Researcher: The target is a DUF2283 domain-containing protein from Euryarchaeota: MEISYDPKYDVMYIKFSDAKIVDTVEVDEGIIIDYGEHGEIVGIEIINASVRIKPKPLSEITIKIEEQAAP

The starting binder is an antibody Fv, numbered sequentially along each chain: VH: EVQLVQSGAEVKKPGASVKVSCKASGYTFTFYSMHWVRQAPGQGLEWIGYILLKSGIITYARKFQGRVTMTADTSTSTVYMELSSLRSEDTAVYYCARADIEVGGGFDYWGQGTLVTVSS VL: DVQVTQSPSSLSASVGDRVTITCRSSQSLQTGQRGNQLSWYLHKPGKAPQLLIYEASNRASGVPDRFSGSGSGTDFTLTISSLQPEDFATYYCQQLFLNPFTFGQGTKVEIK

Here is the predicted structure of the unmutated complex.
């Protein structure tokens, strides 16, 4: 998973796959999902990202994986 | 040589349907998408939709949703576009156009166009 | 829908002239992964459209060097550096970012 931000155009991209993008769907204003040919999510485009993401565009990302319940 | 050959001109009455064919040759049919674009007399180009030829995924412009049906026959490398409930403003030249399955590369080969005339 | 607006709607020019056509988009066409999603086409009456430029600046196969595309974001330009007799046609831009993939209104280039 790769996250990039272009400050010139204010676009953030969350990339899940290197698959070809065959369809792009705006699911909410400025939130676009890119789909591959098998219906998989290739990535998420966030345009005007500094406005849509309350904090300033990120220089650091924390991934928190919640503890799973014991069986 | 890549070729897209469309069916001949059609004259239809309002309320009827038309089905235009587009036969592809000279390339691997399922590696590409097929788009449909029309041009009414004295007007610019208008995108109608596309079909991904390997997966069968189809997307229509909202304006045409409910009136257009796209199909393909991979055994004959032919794509069809059917437009129903025809109106006089549907009079146009209809083009099929090839694109890479990855969007953004533009429409590199086009059919010769099919004139559809809707008149009472 | 993303609107793309061409300017001018028509122009008159002579063989050898430098011609500039602009295309303005209602929103940025810069994508995170696929560059600027704008194409240019040439269209002559009775003929199929011909792809000239894709992704704002890439010349399609077989297209002469006199055609170039530039711009990014919302503002794009097609330039014909030295107009030839075969270049008198109508030119269209098309955005390929968001469905529906809309075309500009067209720019007719006529002989002066």
């Amino acid at each position: 998973m790769e996250i990039s931000y272009d400050p010139k155009y204010d676009v953030m991209y969350i990339k899940f796959s290197d698959a070809k993008i065959v369809d792009t769907v705006e699911v909410d204003e400025g939130i676009i999902i890119d789909y591959g040919e098998h219906g998989e999510i290739v990535g998420i485009e966030i345009i005007n990202a500094s406005v849509r993401i309350k904090p300033k565009p990120l220089s650091e990302i924390t991934i928190k994986i919640e503890e799973q319940a014991a069986p | 040589e890549v070729q897209l050959v469309q069916s001949g001109a059609e004259v239809k009455k309002p309320g009827a349907s038309v089905k235009v064919s587009c036969k592809a040759s000279g390339y691997t049919f399922t590696f590409y998408s097929m788009h449909w674009v029309r041009q009414a007399p004295g007007q610019g180009l208008e995108w109608i939709g596309y079909i991904l030829l390997k997966s069968g995924i189809i997307t229509y412009a909202r304006k045409f949703q409910g009136r257009v049906t796209m199909t393909a026959d991979t055994s004959t490398s032919t794509v069809y576009m059917e437009l129903s409930s025809l109106r006089s403003e549907d009079t146009a030249v209809y083009y099929c156009a090839r694109a890479d399955i990855e969007v953004g590369g533009g429409f590199d080969y086009w059919g010769q166009g099919t004139l559809v005339t809707v008149s009472s | 829908d993303v609107q793309v607006t061409q300017s001018p709607s028509s122009l008159s020019a002579s063989v050898g002239d430098r011609v500039t056509i602009t295309c303005r988009s209602s929103q940025s066409l810069q994508t995170g992964q696929r560059g600027n999603q704008l194409s240019w086409y040439l269209h002559k009456p009775g003929k199929a459209p011909q792809l000239l430029i894709y992704e704002a600046s890439n010349r399609a196969s077989g297209v002469p060097d006199r055609f170039s595309g530039s711009g990014s974001g919302t503002d794009f330009t097609l330039t014909i550096s030295s107009l030839q007799p075969e270049d008198f046609a109508t030119y269209y831009c098309q955005q390929l970012f968001l469905n529906p993939f809309t075309f500009g209104q067209g720019t007719k280039v006529e002989i002066k």

How does it sit?

Modeller: All structures and outcomes here are computed, not measured. Heavy-chain Tyr50, Leu52 and CDR-H3 meet the target from Lys20 to Asp23. The light chain's CDR-L1 reaches target Tyr9, Tyr13, Ile21 and Glu45, while its CDR-L3 covers target Ile32.

Researcher: Does heavy-chain I57L give better affinity than the starting design has?

Modeller: No, predicted affinity is about equal. This CDR-H2 isoleucine has no steady partner, and leucine only grazes target Val22. The starting design remains the current lead.

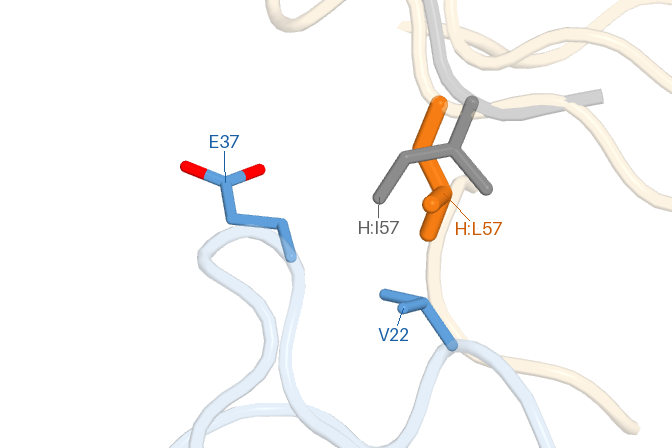
Heavy-chain I57L, with the old side chain gray, the new one orange, and target Val22 and Glu37 blue. Each close-up shows one of several predicted models, with close polar atoms joined by dashes; only those that persist from model to model count as bonds in the text.

Researcher: Explain briefly how heavy-chain L52D/T59S with light-chain G32N affects binding.

Modeller: It erodes predicted binding and is dropped. In the current lead, heavy-chain Leu52 rests on target Val22, heavy-chain Thr59 brushes target Asp23, and light-chain Gly32 makes a backbone hydrogen bond to target Glu45. The mutant cannot be placed reliably, so the cause is unclear.

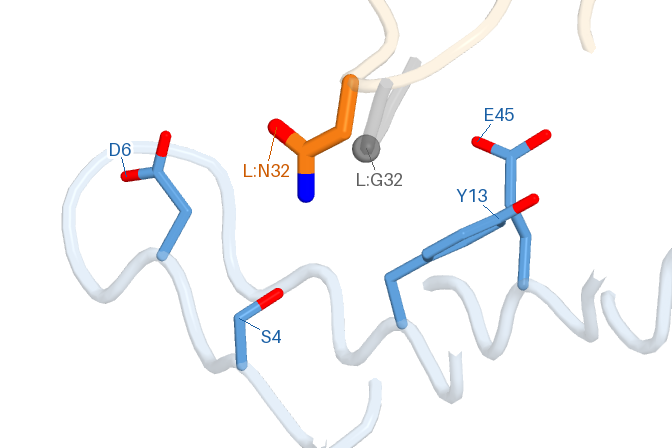
Light-chain G32N with target Ser4, Asp6, Tyr13 and Glu45.

Researcher: Does the light-chain F97L mutant hold the target more tightly?

Modeller: Seemingly yes, far more tightly in the prediction, and it becomes the current lead. This CDR-L3 phenylalanine lies against target Ile32 and Glu45, whereas leucine meets target Ile47. Heavy-chain Glu102 gains a salt bridge to target Lys20, and light-chain Gln33 a backbone hydrogen bond to target Glu45, though heavy-chain Val103 loses its bond to target Ile21. The smaller side chain may let both chains settle better.

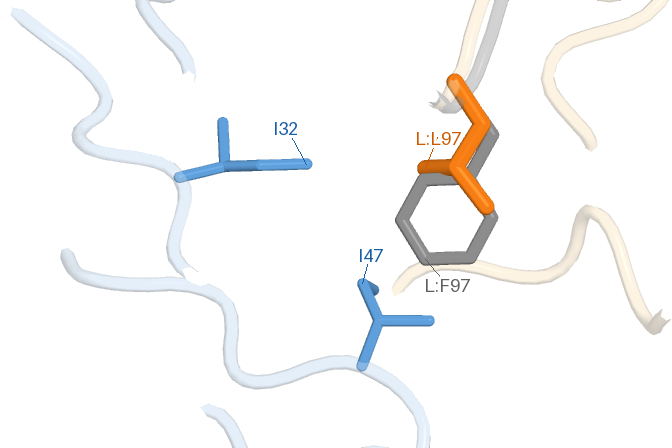
Light-chain F97L with target Ile32 and Ile47, the old binder laid onto the new pose.

Researcher: Suppose heavy-chain I57L is introduced now. What happens to binding?

Modeller: Little difference is predicted, so isoleucine stays. It now rests against target Val25, and leucine, similarly sized and nonpolar, does the same.

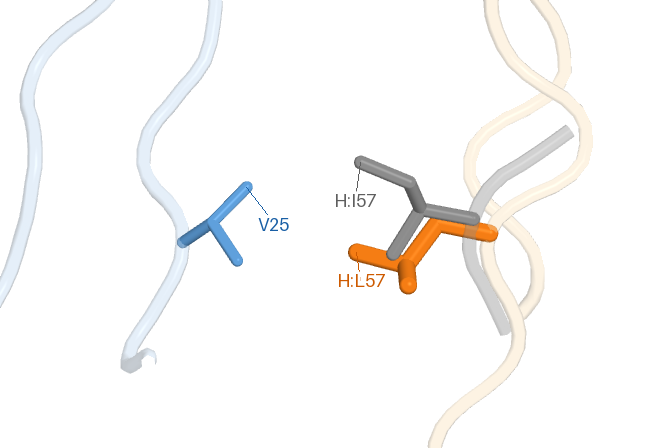
Heavy-chain I57L with target Val25.

Researcher: Does heavy-chain L52D with light-chain T31I/N99D improve on the current lead's affinity?

Modeller: No, predicted affinity is far poorer, and the mutant is set aside. Beforehand, heavy-chain Leu52 touches target Asp23, light-chain Thr31 touches target Glu45, and light-chain Asn99 has a backbone hydrogen bond to target Glu26. No dependable pose emerges afterwards. Both new aspartates may be repelled by acidic neighbours, but neither is tested alone.

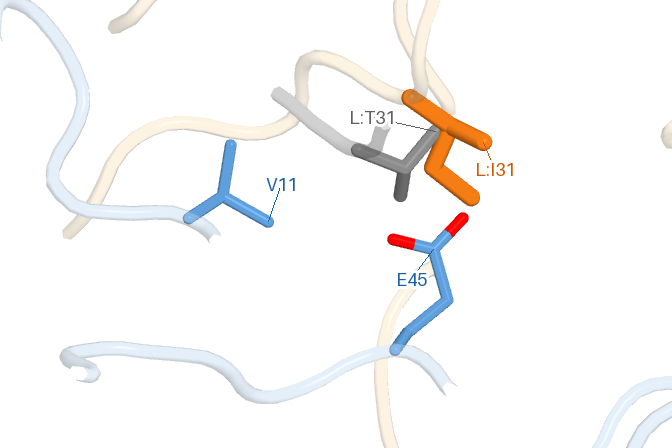
Light-chain T31I with target Val11 and Glu45, the mutant laid onto the earlier pose.

Researcher: What does heavy-chain L52R with light-chain S28E/R34L do to binding?

Modeller: It sharply erodes modelled binding and is not kept. Heavy-chain Arg52 turns leucine's contact with target Asp23 into a salt bridge and reaches target Val25, which heavy-chain Ile57 loses. Light-chain position 28 stays against target Tyr9. Light-chain Leu34 keeps target Ile21 but gives up arginine's contact with target Thr24 and salt bridge to target Asp34. That loss plausibly contributes, though the changes cannot be separated.

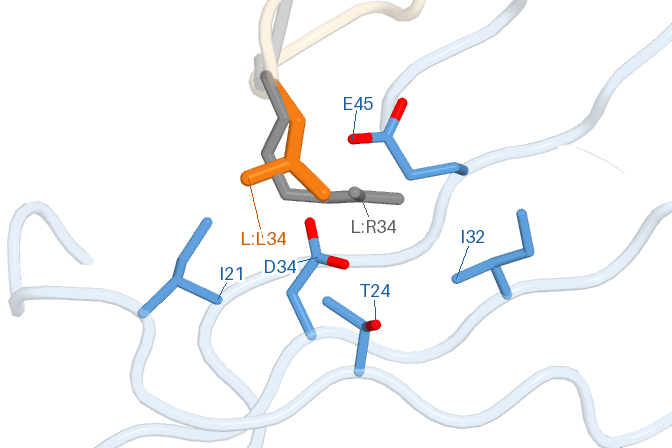
Light-chain R34L with target Ile21, Thr24, Asp34 and Glu45.

Researcher: Does the heavy-chain I101H mutant grip more tightly?

Modeller: Yes, by prediction, making it the current lead. In CDR-H3, histidine keeps isoleucine's contact with target Val22 and adds target Lys20. A polar ring may suit this partly charged, partly nonpolar spot.

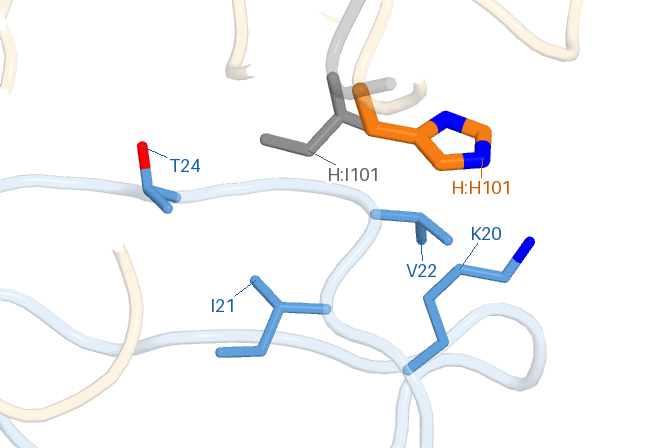
Heavy-chain I101H with target Lys20, Ile21, Val22 and Thr24.

Researcher: Suppose light-chain R34A/L97W/N99K goes in. How does binding respond?

Modeller: It is expected to weaken greatly, so the current lead stands. Light-chain Ala34 has no steady contact, forfeiting arginine's salt bridges to target Asp34 and Glu45. Light-chain Trp97 meets target Thr24, Ile32 and Glu45 instead of Ile47. Light-chain Lys99 trades the bond to target Glu26 for a salt bridge to target Asp23 and a hydrogen bond to target Thr24. The pose shifts, and the new contacts apparently fail to compensate.

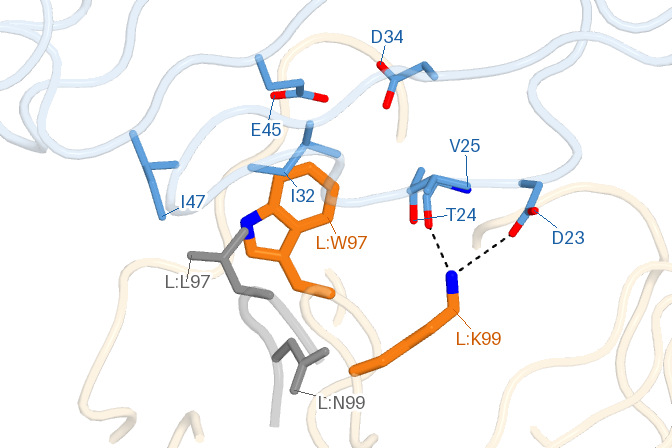
Light-chain L97W/N99K with target Asp23, Thr24, Ile32, Glu45 and Ile47.

Researcher: Does heavy-chain K54D with light-chain T31A/R34Y give better affinity?

Modeller: No, computed affinity is far poorer, and it is discarded. Heavy-chain Lys54 hydrogen-bonds to the backbone of target Glu37, while light-chain Thr31 and Arg34 both engage target Glu45. The mutant's placement is uncertain, but removing two positive charges and adding a negative one probably suits this acidic surface badly.

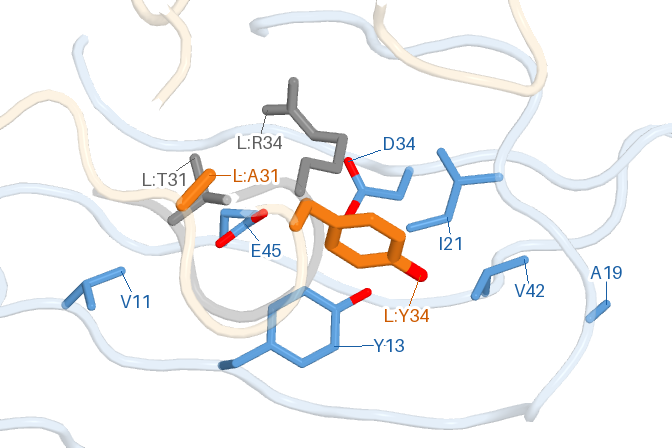
Light-chain T31A/R34Y with target Val11, Ile21, Asp34 and Glu45, the mutant laid onto the earlier pose.

Researcher: Briefly, how does heavy-chain K54R with light-chain Q30F/G32I alter binding?

Modeller: It boosts predicted binding and becomes the current lead. Heavy-chain Arg54 leaves target Glu37 to lie on target Val22 and form a salt bridge with target Asp23. Light-chain Phe30, like glutamine, meets target Tyr9. Light-chain Ile32 retains glycine's backbone bond to target Glu45 and now nestles against target Ser4, Tyr5, Asp6, Val11, Met12 and Tyr13. A few contacts elsewhere go. Covering those strands plausibly helps, but no single change can take the credit.

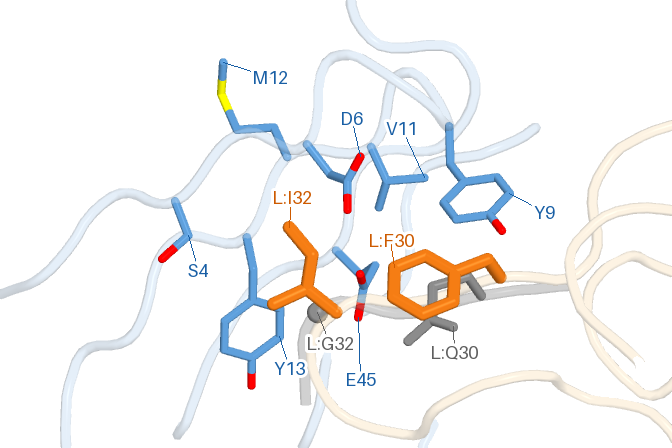
Light-chain Q30F/G32I with target Ser4, Asp6, Tyr9, Val11, Met12 and Tyr13.

Researcher: Does the heavy-chain S55L mutant hold on more firmly?

Modeller: Seemingly not; its modelled grip stays similar, and serine is retained. Leucine reaches target Tyr35 from a previously unengaged CDR-H2 position, but light-chain Gln33 loses its backbone bond to target Glu45, perhaps offsetting that.

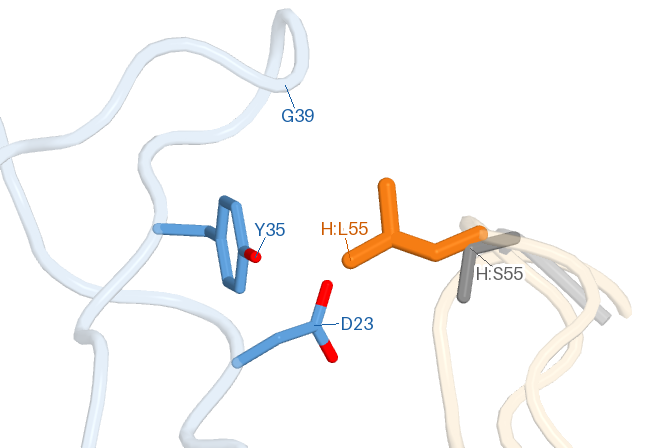
Heavy-chain S55L with target Asp23, Tyr35 and Gly39.

Researcher: Suppose light-chain Q33M is introduced. What follows?

Modeller: Predicted binding hardly moves, so glutamine stays. Methionine keeps target Tyr13 but loses target Ile21 and the backbone bond to target Glu45. Small gains elsewhere, including light-chain Arg34 against target Ile21, may balance this.

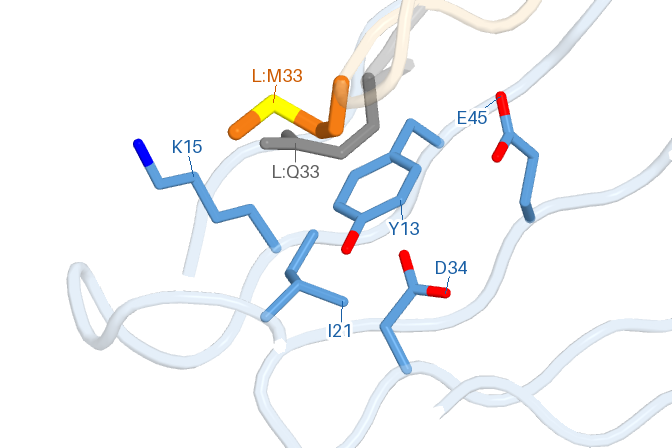
Light-chain Q33M with target Tyr13, Ile21 and Glu45.

Researcher: Does heavy-chain Y50I give better affinity than the current lead has?

Modeller: No, about equal in the prediction, and it is not adopted. This CDR-H2 tyrosine now only skims target Thr24 and Val25, so isoleucine's lack of a steady contact seems to cost little.

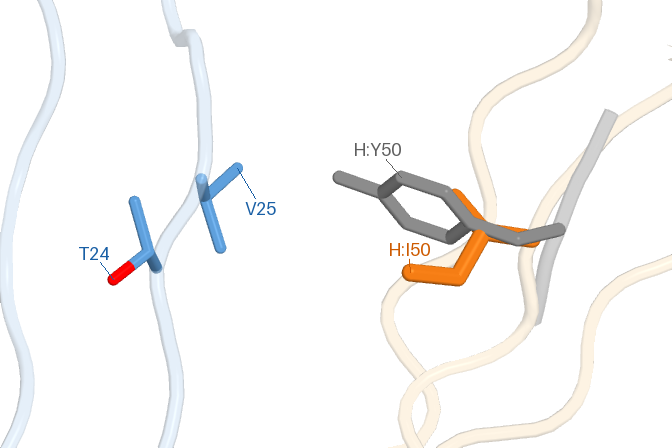
Heavy-chain Y50I with target Thr24 and Val25.

Researcher: How does light-chain F30Y affect binding?

Modeller: It leaves predicted binding about as is, and phenylalanine remains. Both rings lie against target Tyr9; tyrosine also reaches target Val11, without evident benefit.

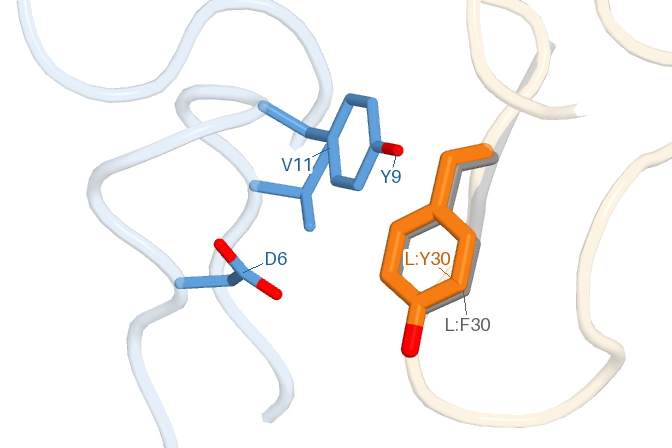
Light-chain F30Y with target Asp6, Tyr9 and Val11.

Researcher: Does the light-chain L98K mutant hold the target more tightly?

Modeller: Seemingly not; its predicted grip loosens, so leucine stays. That leucine just brushes target Glu26 and Gly30. Lysine forms a salt bridge with target Glu29 but approaches the positive target Arg52, and light-chain Asn99 loses its bond to target Glu26. Repulsion and lost contacts may outweigh the new pairing.

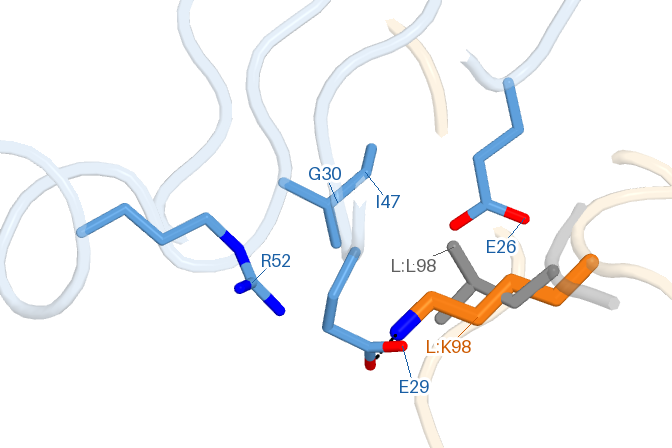
Light-chain L98K with target Glu26, Glu29, Gly30 and Arg52.

Researcher: Suppose light-chain S28G is made. What happens to binding?

Modeller: Little difference is expected, and it is not carried forward. This CDR-L1 serine only grazes target Tyr9, so glycine, with no lasting contact, gives up little.

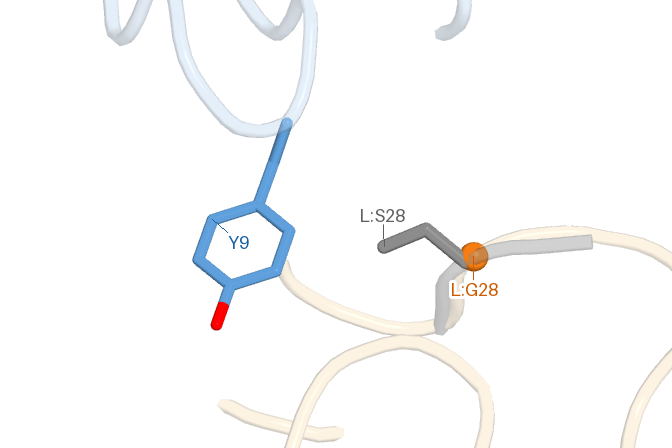
Light-chain S28G with target Tyr9.

Researcher: Which design ranks best overall?

Modeller: The one with heavy-chain K54R/I101H and light-chain Q30F/G32I/F97L. It is predicted to bind far better than the start, with a confidently modelled interface.

Its sequence is: VH: EVQLVQSGAEVKKPGASVKVSCKASGYTFTFYSMHWVRQAPGQGLEWIGYILLRSGIITYARKFQGRVTMTADTSTSTVYMELSSLRSEDTAVYYCARADHEVGGGFDYWGQGTLVTVSS VL: DVQVTQSPSSLSASVGDRVTITCRSSQSLFTIQRGNQLSWYLHKPGKAPQLLIYEASNRASGVPDRFSGSGSGTDFTLTISSLQPEDFATYYCQQLLLNPFTFGQGTKVEIK

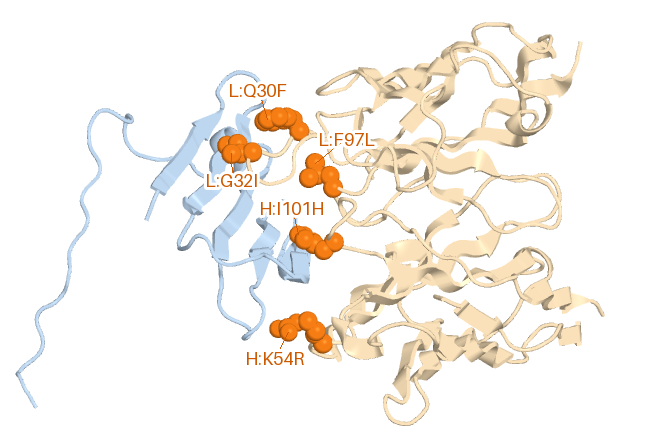
The whole final complex, target pale blue and binder pale orange, with side chains that differ from the start as orange spheres.

Researcher: What does this target want from a binder?

Modeller: The predictions favor nonpolar side chains on its strands and complementary charges nearby. The clearest single preferences are light-chain leucine at 97, against target Ile47, and heavy-chain histidine at 101, which ends up against target Ile21.

Supported only as a group are light-chain isoleucine at 32 across the strands bearing target Ser4 and Tyr13, a light-chain aromatic at 30 on target Tyr9, and heavy-chain arginine at 54 paired with target Asp23.

The favored designs also keep light-chain Arg34 paired with target Asp34, heavy-chain Glu102 with target Lys20, heavy-chain Leu52 against target Asp23, and light-chain backbone bonds to target Glu45 and Glu26.

The predictions disfavor bulky aromatics at light-chain 97 and lysine at light-chain 98. On evidence from combined changes only, they also argue against replacing light-chain Arg34, putting either charge at heavy-chain 52, or facing the target's acids with more acids.